Student: The surface this antibody Fv covers, on bacterial V-type ATP synthase subunit F, is made of helices and loops with a little strand alongside.

The target sequence is: MKIFCISDNIDTNIGLRLAGVDGIVVHEREEVLKAIEEARKDKELGILIITRKLAQLVPEVIDELKLSASLPLVVEIPDRHLKKDEDNDYITRYVRDSIGIKV

The starting Fv is: VH: QVQLVQSGAEVKKPGASVKVSCKASGYTFTNDFMHWVRQAPGQGLEWMGYIFPGGGITKYAQNFQDRVTMTRDTSISTAYMELSRLRSDDTAVYYCARLLSLFSRDENNYWGQGTTVTVSS VL: DIVMSQSPSSLSASVGDRVTITCKSSQSLFSLLMKDQALAWYQQKPGKSPKLLIYWADNLKSGVPDRFSGSGSGTDFTLTISSLQPEDFATYYCQQYRGGITFGQGTKLEIK

In silico complex, binder last:
């Protein structure tokens, strides 16, 4: 099951890439919309991770994703509280606990 | 060729539980949602909930939240729906189904053959 | 929850007639991301599982005769059978998939 991350900061992106999760760093609403549109075209994508700051830029789209019985599953992660290697472990545990799938 | 094959008919007394199975083949079981839909005699279709087999995540319709449990066994590609505290108005045909995906334009729509559950005293 | 209402509840018609079944939703079925209407139509014959006819409001599923068509947008949708055939005797359901899953209550089509 493929996982993709849309984040607003490089540290989150790097931390998830070390855990084998591909992603993109974006900052503006239109960039988030485009990233989501491209992500849904990947038929193998099962999980879409997005930072809460970015989710708040597109609340209507996030709501639609969360209400649907469709892949990808959306997981919102905290924006900040990046801590050394512990932040990487925290994010991985957070995703696993939210959806029950090993990251 | 996608197939959904359900367990056989059940006759139950009020207050009992029933567990219906749905064995999937012809696709990757863990990559799509499995829905449960029931239909009482002479009545319409009623969505009960879904399970996503890849992670075991479930969502139940409000009317069934307290009584339904959906599970799966990924090693045998089988989904289960258990309805507890049965009453006579739970008499229905129970279907498992793969329904249309909101974020896909394919026409994938597959239903099991249905499992008749009769609840009578 | 998005409530789906079908009209009529039942309908009697003759072979060759044009029949129209309507479906109204309590909220718009327009998907912001997909830019289309998340509505399906099903046919169900007695003792059988439902069969998909129409998806995304107006797309005919492969293998379904072209006398079936769908139309509508937002909250108002229509299924049309242009020339009714004897095998079209069935119950018809609309279903939304924009937010959760809900079905209309069904329209029973009887042959006069």

How should I read the comparisons?

Tutor: All structures and binding outcomes here are computational estimates, and none has been measured. H: and L: mark the antibody's heavy and light chains, and residues without a prefix belong to the target. Numbering runs sequentially along each chain. Each candidate is built on the best design so far, the template, and compared with it.

Student: In CDR-H3, H:F103 rests against R40, E64, L65, S68 and S70. Can H:F103T out-bind the starting design?

Tutor: Yes, it is predicted to, by a wide margin, and it becomes the template. Threonine still touches R40 and S70, and it adds hydrogen bonds, one from its own backbone to R40 and one to the backbone of L71. A small polar residue probably fits this spot better than a bulky ring, letting the loop reach those partners.

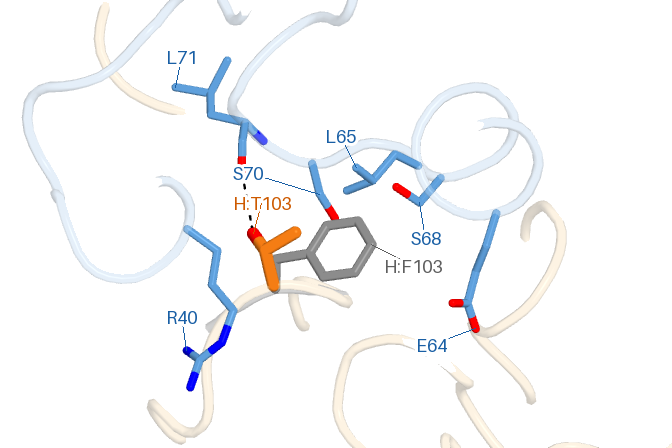
H:F103T near R40, S70 and L71, with the old side chain gray, the new one orange and target residues blue. Here and below, any dashes link polar atoms that lie close in one sampled model; the discussion ignores those that don't recur across predictions.

Student: Next, H:T103I+L:L33Y replaces that threonine and a CDR-L1 leucine that touches E37, R40, V61 and L65 and bonds to E64 through its backbone. Does this improve, impair or maintain binding?

Tutor: It likely impairs it severely. The prediction yields no reliable pose, so there are no new contacts to interpret. Losing the threonine hydroxyl or crowding the helices with tyrosine could each be responsible.

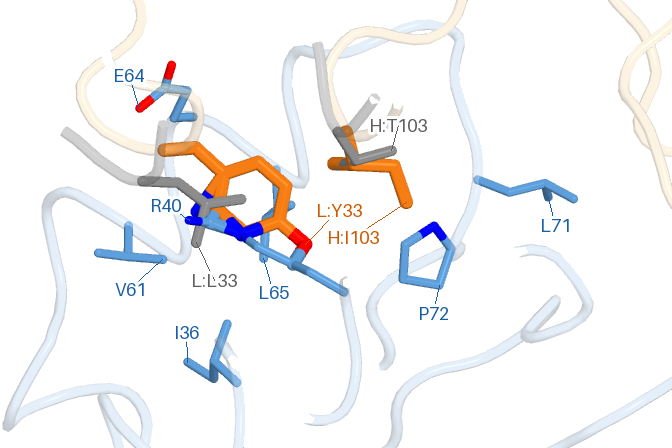
H:T103I+L:L33Y with R40, V61, E64, L65 and L71.

Student: H:G55 in CDR-H2 only grazes the target's G100 and I101. Is H:G55A harmful or helpful?

Tutor: Neither, apparently, so the template stays. Alanine just brushes M1 and I101, and its extra methyl group seems to add too little to matter here.

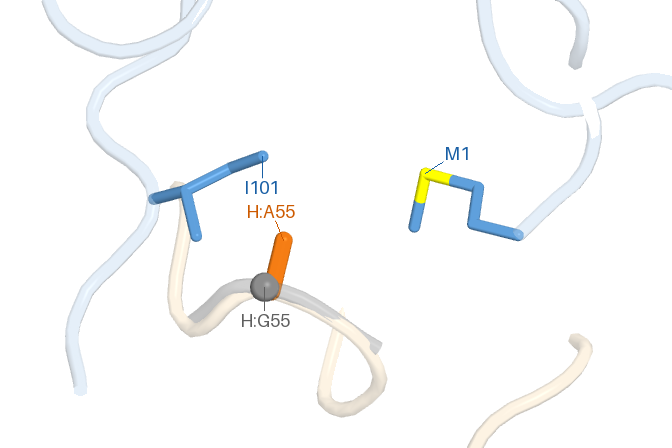
H:G55A beside the target's M1 and I101.

Student: H:N31 in CDR-H1 scarcely reaches L71. Can H:N31M+H:G55A, which also repeats that glycine mutation, out-bind the template?

Tutor: Yes, in the prediction it can, and both mutations carry forward. Methionine lies against E44 and alanine against I101, while H:I57 loses its contact with I101. The long, flexible methionine may cover the carbon stem of the glutamate. Since H:G55A alone ties, the gain seems to need methionine, though the two may cooperate.

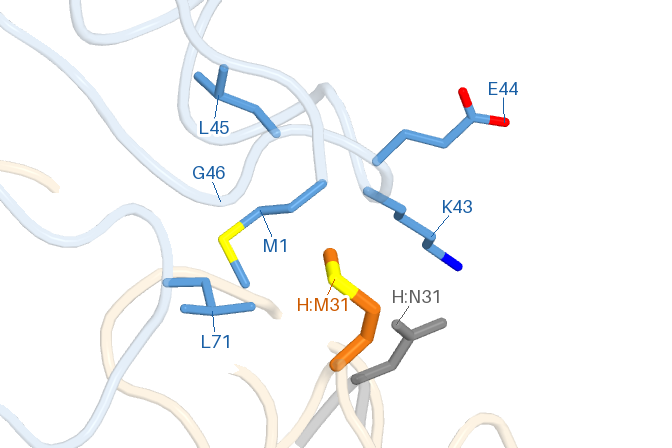
H:N31M near K43, E44 and L71.

Student: H:T103 holds R40, S70 and the L71 backbone, and L:S31 hydrogen-bonds to E64. What is your estimate for H:T103E+L:S31N?

Tutor: It likely impairs binding greatly. Glutamate keeps the L71 bond but leaves R40 and S70, while asparagine still bonds to E64. Despite some added packing nearby, H:S101 and H:L102 both lose their hydrogen bonds to S70. That suggests a displaced CDR-H3, but this pair cannot tell us which mutation is responsible.

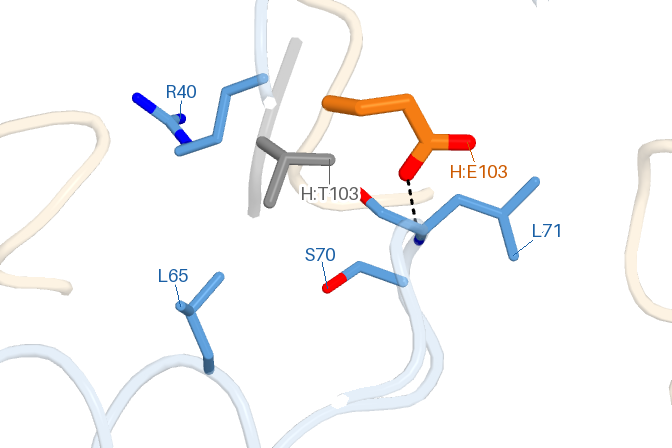
H:T103E among R40, L65, S70 and L71.

Student: H:F33 in CDR-H1 sits on the loop residues A69, S70 and L71. Is H:F33L harmful or helpful?

Tutor: Helpful, apparently, and it joins the template. Leucine covers the same three residues. Around it, H:F52 gains contact with G46, H:I57 with L73 and L:I101 with A69, while H:T103 leaves S70 and L:L33 leaves V61. A smaller hydrophobic side chain may let its neighbors settle closer around this loop.

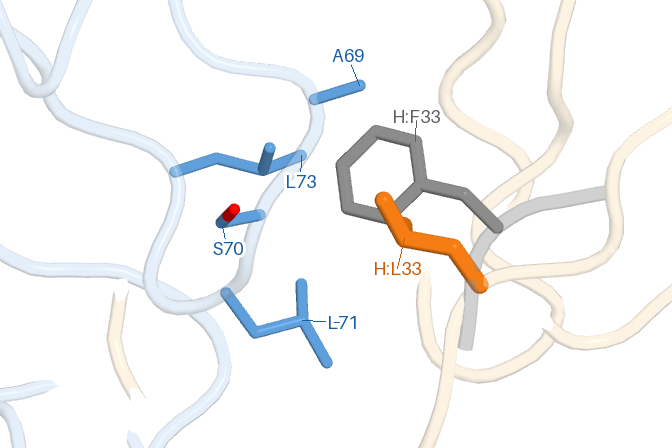
H:F33L beside A69, S70, L71 and L73.

Student: L:F30 in CDR-L1 has no consistent contact with the target. Can L:F30N out-bind the template?

Tutor: No, the prediction is a tie, and phenylalanine stays. Asparagine merely skims E64, so this position probably lies too far out for the change in polarity to count.

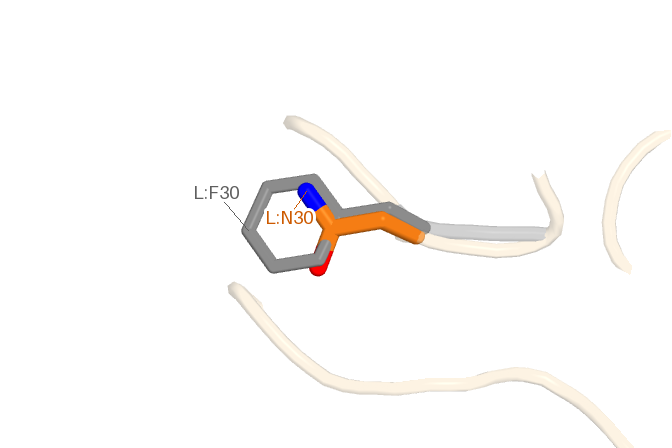
L:F30N, with no target residue near enough to show.

Student: H:I57 in CDR-H2 leans on L73. Would H:I57W improve, impair or maintain binding?

Tutor: It likely maintains it, and is not adopted. Tryptophan spreads across I47, L73, V75 and I99 and bonds to the I99 backbone, but the bond between H:S101 and S70 disappears. That loss may offset the added hydrophobic contact. A larger footprint does not guarantee a better result.

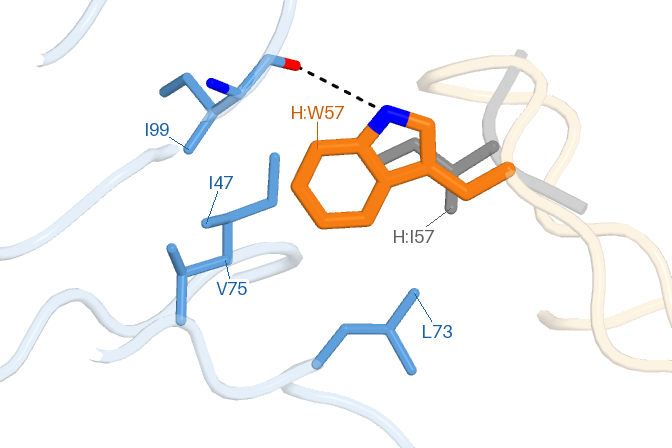
H:I57W with I47, L73, V75 and I99.

Student: L:I101 in CDR-L3 touches A69. Does L:I101V hurt or help?

Tutor: Neither, apparently, so isoleucine remains. Valine is one carbon shorter and hardly reaches A69, which suggests that this contact contributes little.

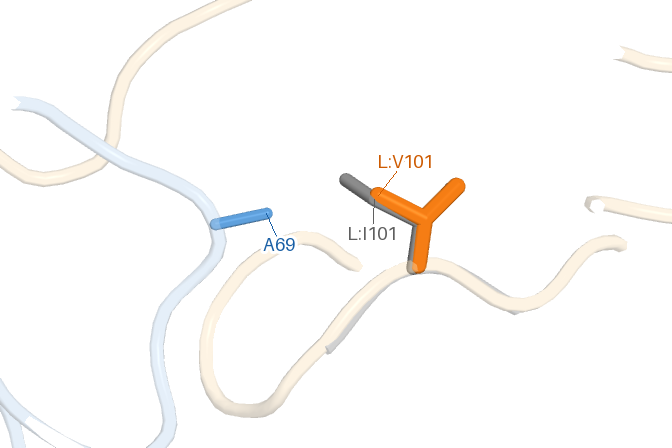
L:I101V next to A69.

Student: H:L33 covers A69, S70 and L71. H:L102 touches E64 and S68, with its backbone bonded to S70. Can H:L33W+H:L102H out-bind the template?

Tutor: No, it is predicted to fall far short. Tryptophan extends to L73, and histidine bonds to E64 but lacks the backbone bond to S70. New bonds form to S68, yet H:F52, H:I57 and H:T103 lose their packing against G46, L73 and R40, respectively. The larger rings may wedge the surfaces apart. That would fit leucine beating phenylalanine at H:33, though neither mutation is tested alone.

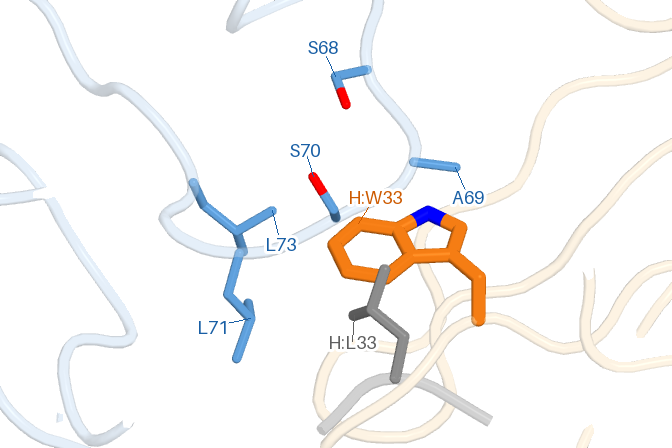
H:L33W near S68, A69, S70, L71 and L73.

Student: H:H35 lightly brushes A69, and L:M34 lies along R40. What do you estimate for H:H35V+L:M34T?

Tutor: It likely impairs binding. Valine makes no lasting contact and threonine only grazes R40. CDR-H3 also loses the bonds from H:S101 to S70 and H:T103 to R40, plus the salt bridge from H:D106 to K43. One or both shorter side chains may leave that loop less well supported.

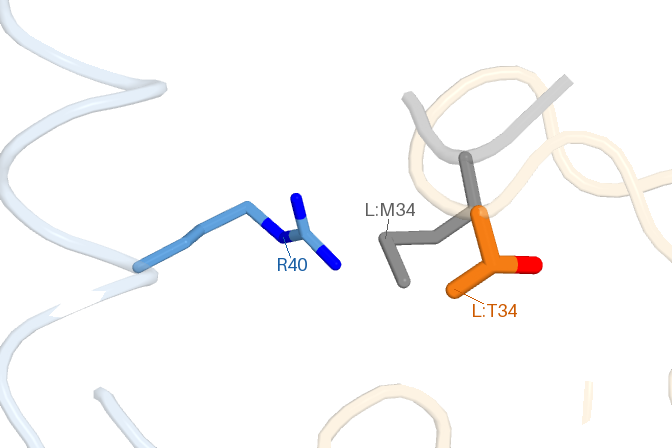
L:M34T beside R40.

Student: L:G100 in CDR-L3 makes a backbone-to-backbone hydrogen bond with L67. Is L:G100D harmful or helpful?

Tutor: Neither, apparently, and glycine stays. Aspartate has only faint contact with L67. The bonds from H:S101 and H:L102 to S70 go too, as does the contact of L:I101 with A69. The contacts do not explain why this ties.

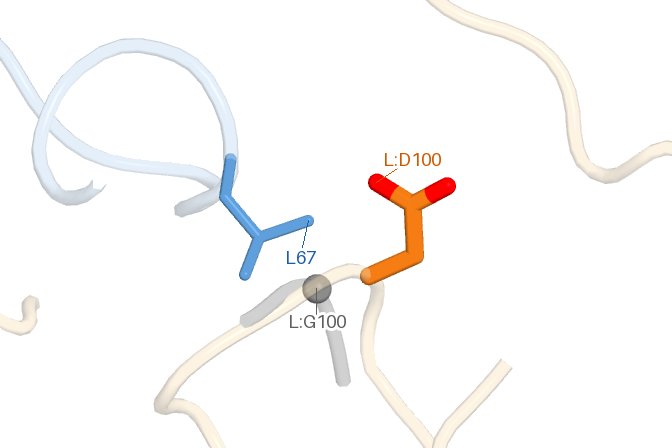
L:G100D beside L67.

Student: L:L33 touches R40 and L65 and bonds to E64 through its backbone, while L:R98 forms a salt bridge with E64. Can L:L33P+L:R98T out-bind the template?

Tutor: No, its predicted binding is far worse, and no dependable pose emerges. Proline has no backbone NH to donate and threonine has no positive charge, so the pair plausibly removes two links to E64. Their separate costs are unknown.

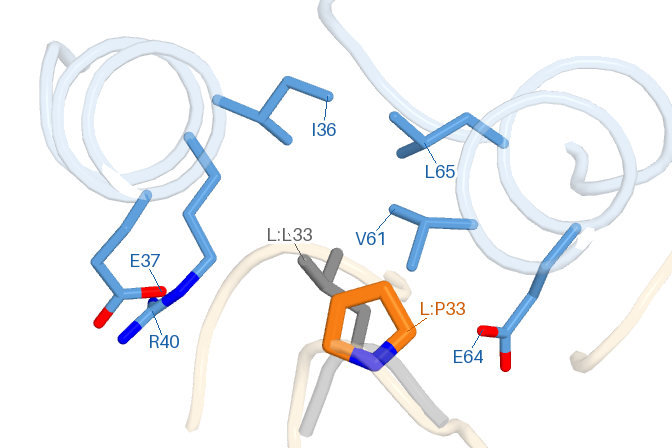
L:L33P laid onto the earlier design's pose, near R40, V61, E64 and L65.

Student: Now take L:S31N alone, at the serine that hydrogen-bonds to E64. Does it improve, impair or maintain binding?

Tutor: It likely impairs it. Asparagine keeps a bond to E64 and some neighbors gain packing, but H:S101 loses its bond to S70, H:T103 its backbone bond to R40, and H:L102 its contact with E64. Accommodating the longer side chain may shift CDR-H3. This could also account for part of the decline with H:T103E+L:S31N.

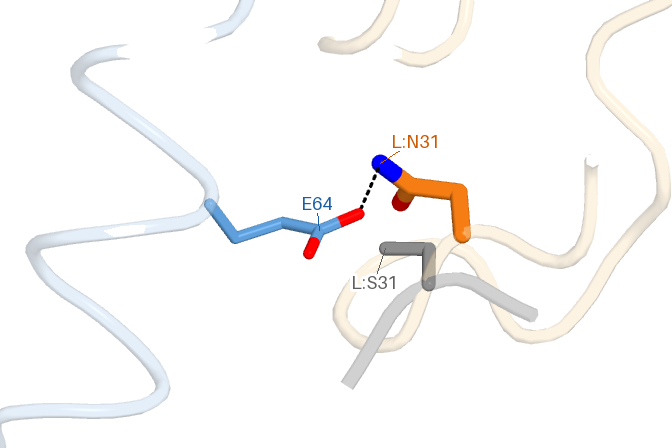
L:S31N next to E64.

Student: H:S101 supplies that hydrogen bond to S70. Is H:S101N harmful or helpful?

Tutor: Neither, apparently, so the template is unchanged. Asparagine rests against S70 without the bond. Packing may compensate, or the bond may be worth little, so we should be wary of blaming other outcomes on its loss alone.

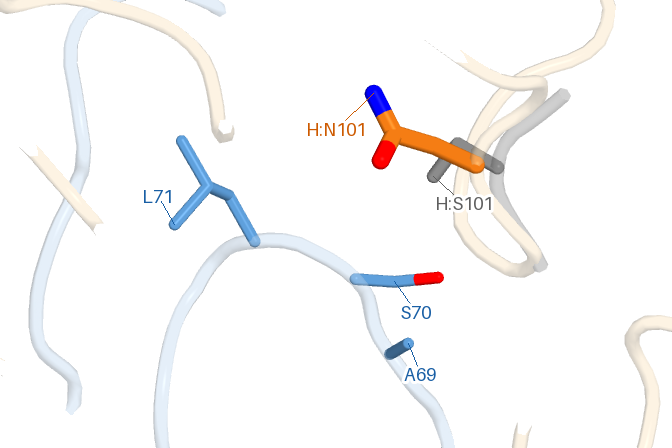
H:S101N with A69, S70 and L71.

Student: L:L32 in CDR-L1 lies against E60, and its backbone bonds to E64. Can L:L32F out-bind the template?

Tutor: No, it is expected to tie, and leucine stays. Phenylalanine preserves both interactions. The hydrogen bond comes from the main chain, and there seems to be room for either hydrophobic side chain.

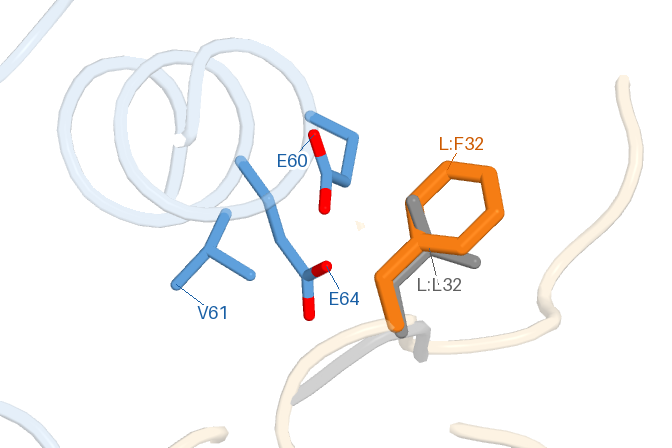
L:L32F near E60, V61 and E64.

Student: H:T103 touches R40, bonds to it through the backbone and also bonds to the L71 backbone. What is your estimate for H:T103S?

Tutor: It likely maintains binding, so threonine is retained. Serine keeps the L71 bond, and the H:L102 backbone takes over bonding to R40. Some other contacts lapse, including the K43 salt bridge, with no clear net cost. A small side chain with a hydroxyl is probably what suits this position.

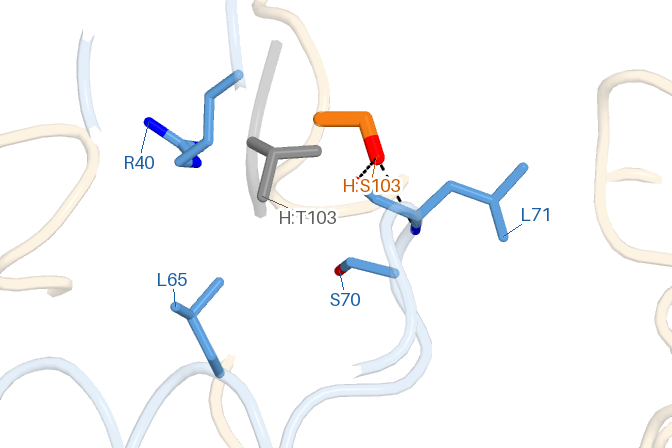
H:T103S among R40, L65, S70 and L71.

Student: L:G99 in CDR-L3 is only just in contact with L67. Does L:G99V hurt or help?

Tutor: Neither, apparently, and it is not kept. Valine's contact with L67 is just as slight, so its added bulk seems to find nothing to grip.

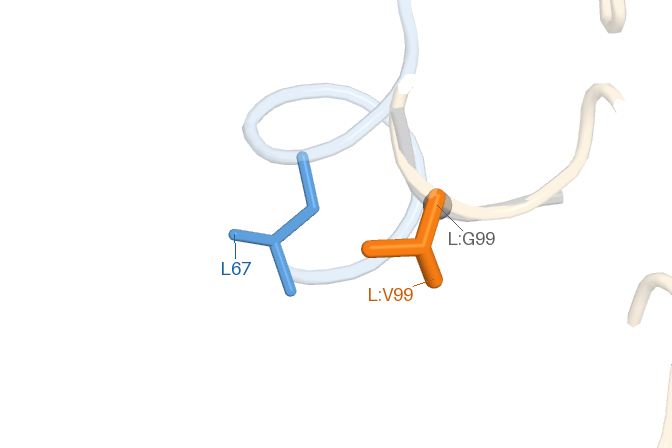
L:G99V beside L67.

Student: Which design comes out best overall?

Tutor: The one carrying H:N31M+H:F33L+H:G55A+H:F103T, with the light chain unchanged. Its predicted binding is far better than that of the starting design, and its interface is modelled with confidence.

Its sequence is: VH: QVQLVQSGAEVKKPGASVKVSCKASGYTFTMDLMHWVRQAPGQGLEWMGYIFPGAGITKYAQNFQDRVTMTRDTSISTAYMELSRLRSDDTAVYYCARLLSLTSRDENNYWGQGTTVTVSS VL: DIVMSQSPSSLSASVGDRVTITCKSSQSLFSLLMKDQALAWYQQKPGKSPKLLIYWADNLKSGVPDRFSGSGSGTDFTLTISSLQPEDFATYYCQQYRGGITFGQGTKLEIK

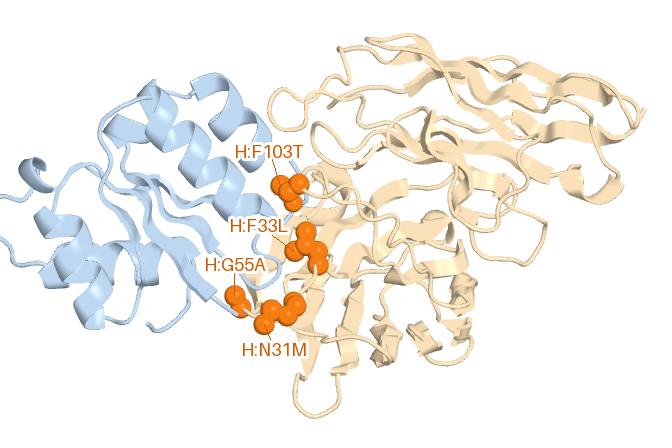
The whole final complex, with the target pale blue, the binder pale orange and side chains that differ from the start as orange spheres.

Student: So what does this target want from a binder?

Tutor: The predictions favor a close fit around the loop from S68 to L71. That means a small hydroxyl residue, threonine or serine, at H:103 to bond with the L71 backbone, and leucine over phenylalanine at H:33. H:L102 adds a backbone bond to S70, while H:Y50, H:F52 and H:I57 cover A69, L71 and L73 between them. At the edges, H:M31 and H:A55 are favored as a pair, against E44 and I101.

On the helices, the favored arrangement surrounds E64 with a short serine at L:31, backbone bonds from L:32 and L:33, and a positive arginine at L:98. Hydrophobic L:L33 and L:M34 lie against R40, and H:D106 pairs with K43.

The predictions argue against phenylalanine at H:103 and asparagine at L:31. They also disfavor H:T103I+L:L33Y, H:T103E+L:S31N, H:L33W+H:L102H, H:H35V+L:M34T and L:L33P+L:R98T, though those warnings apply to the pairs. Extra bulk at H:57, L:32 or L:99 brings no expected gain. Above all, they favor compact side chains at the center that leave room for hydrogen bonds to R40, E64 and the S70 loop.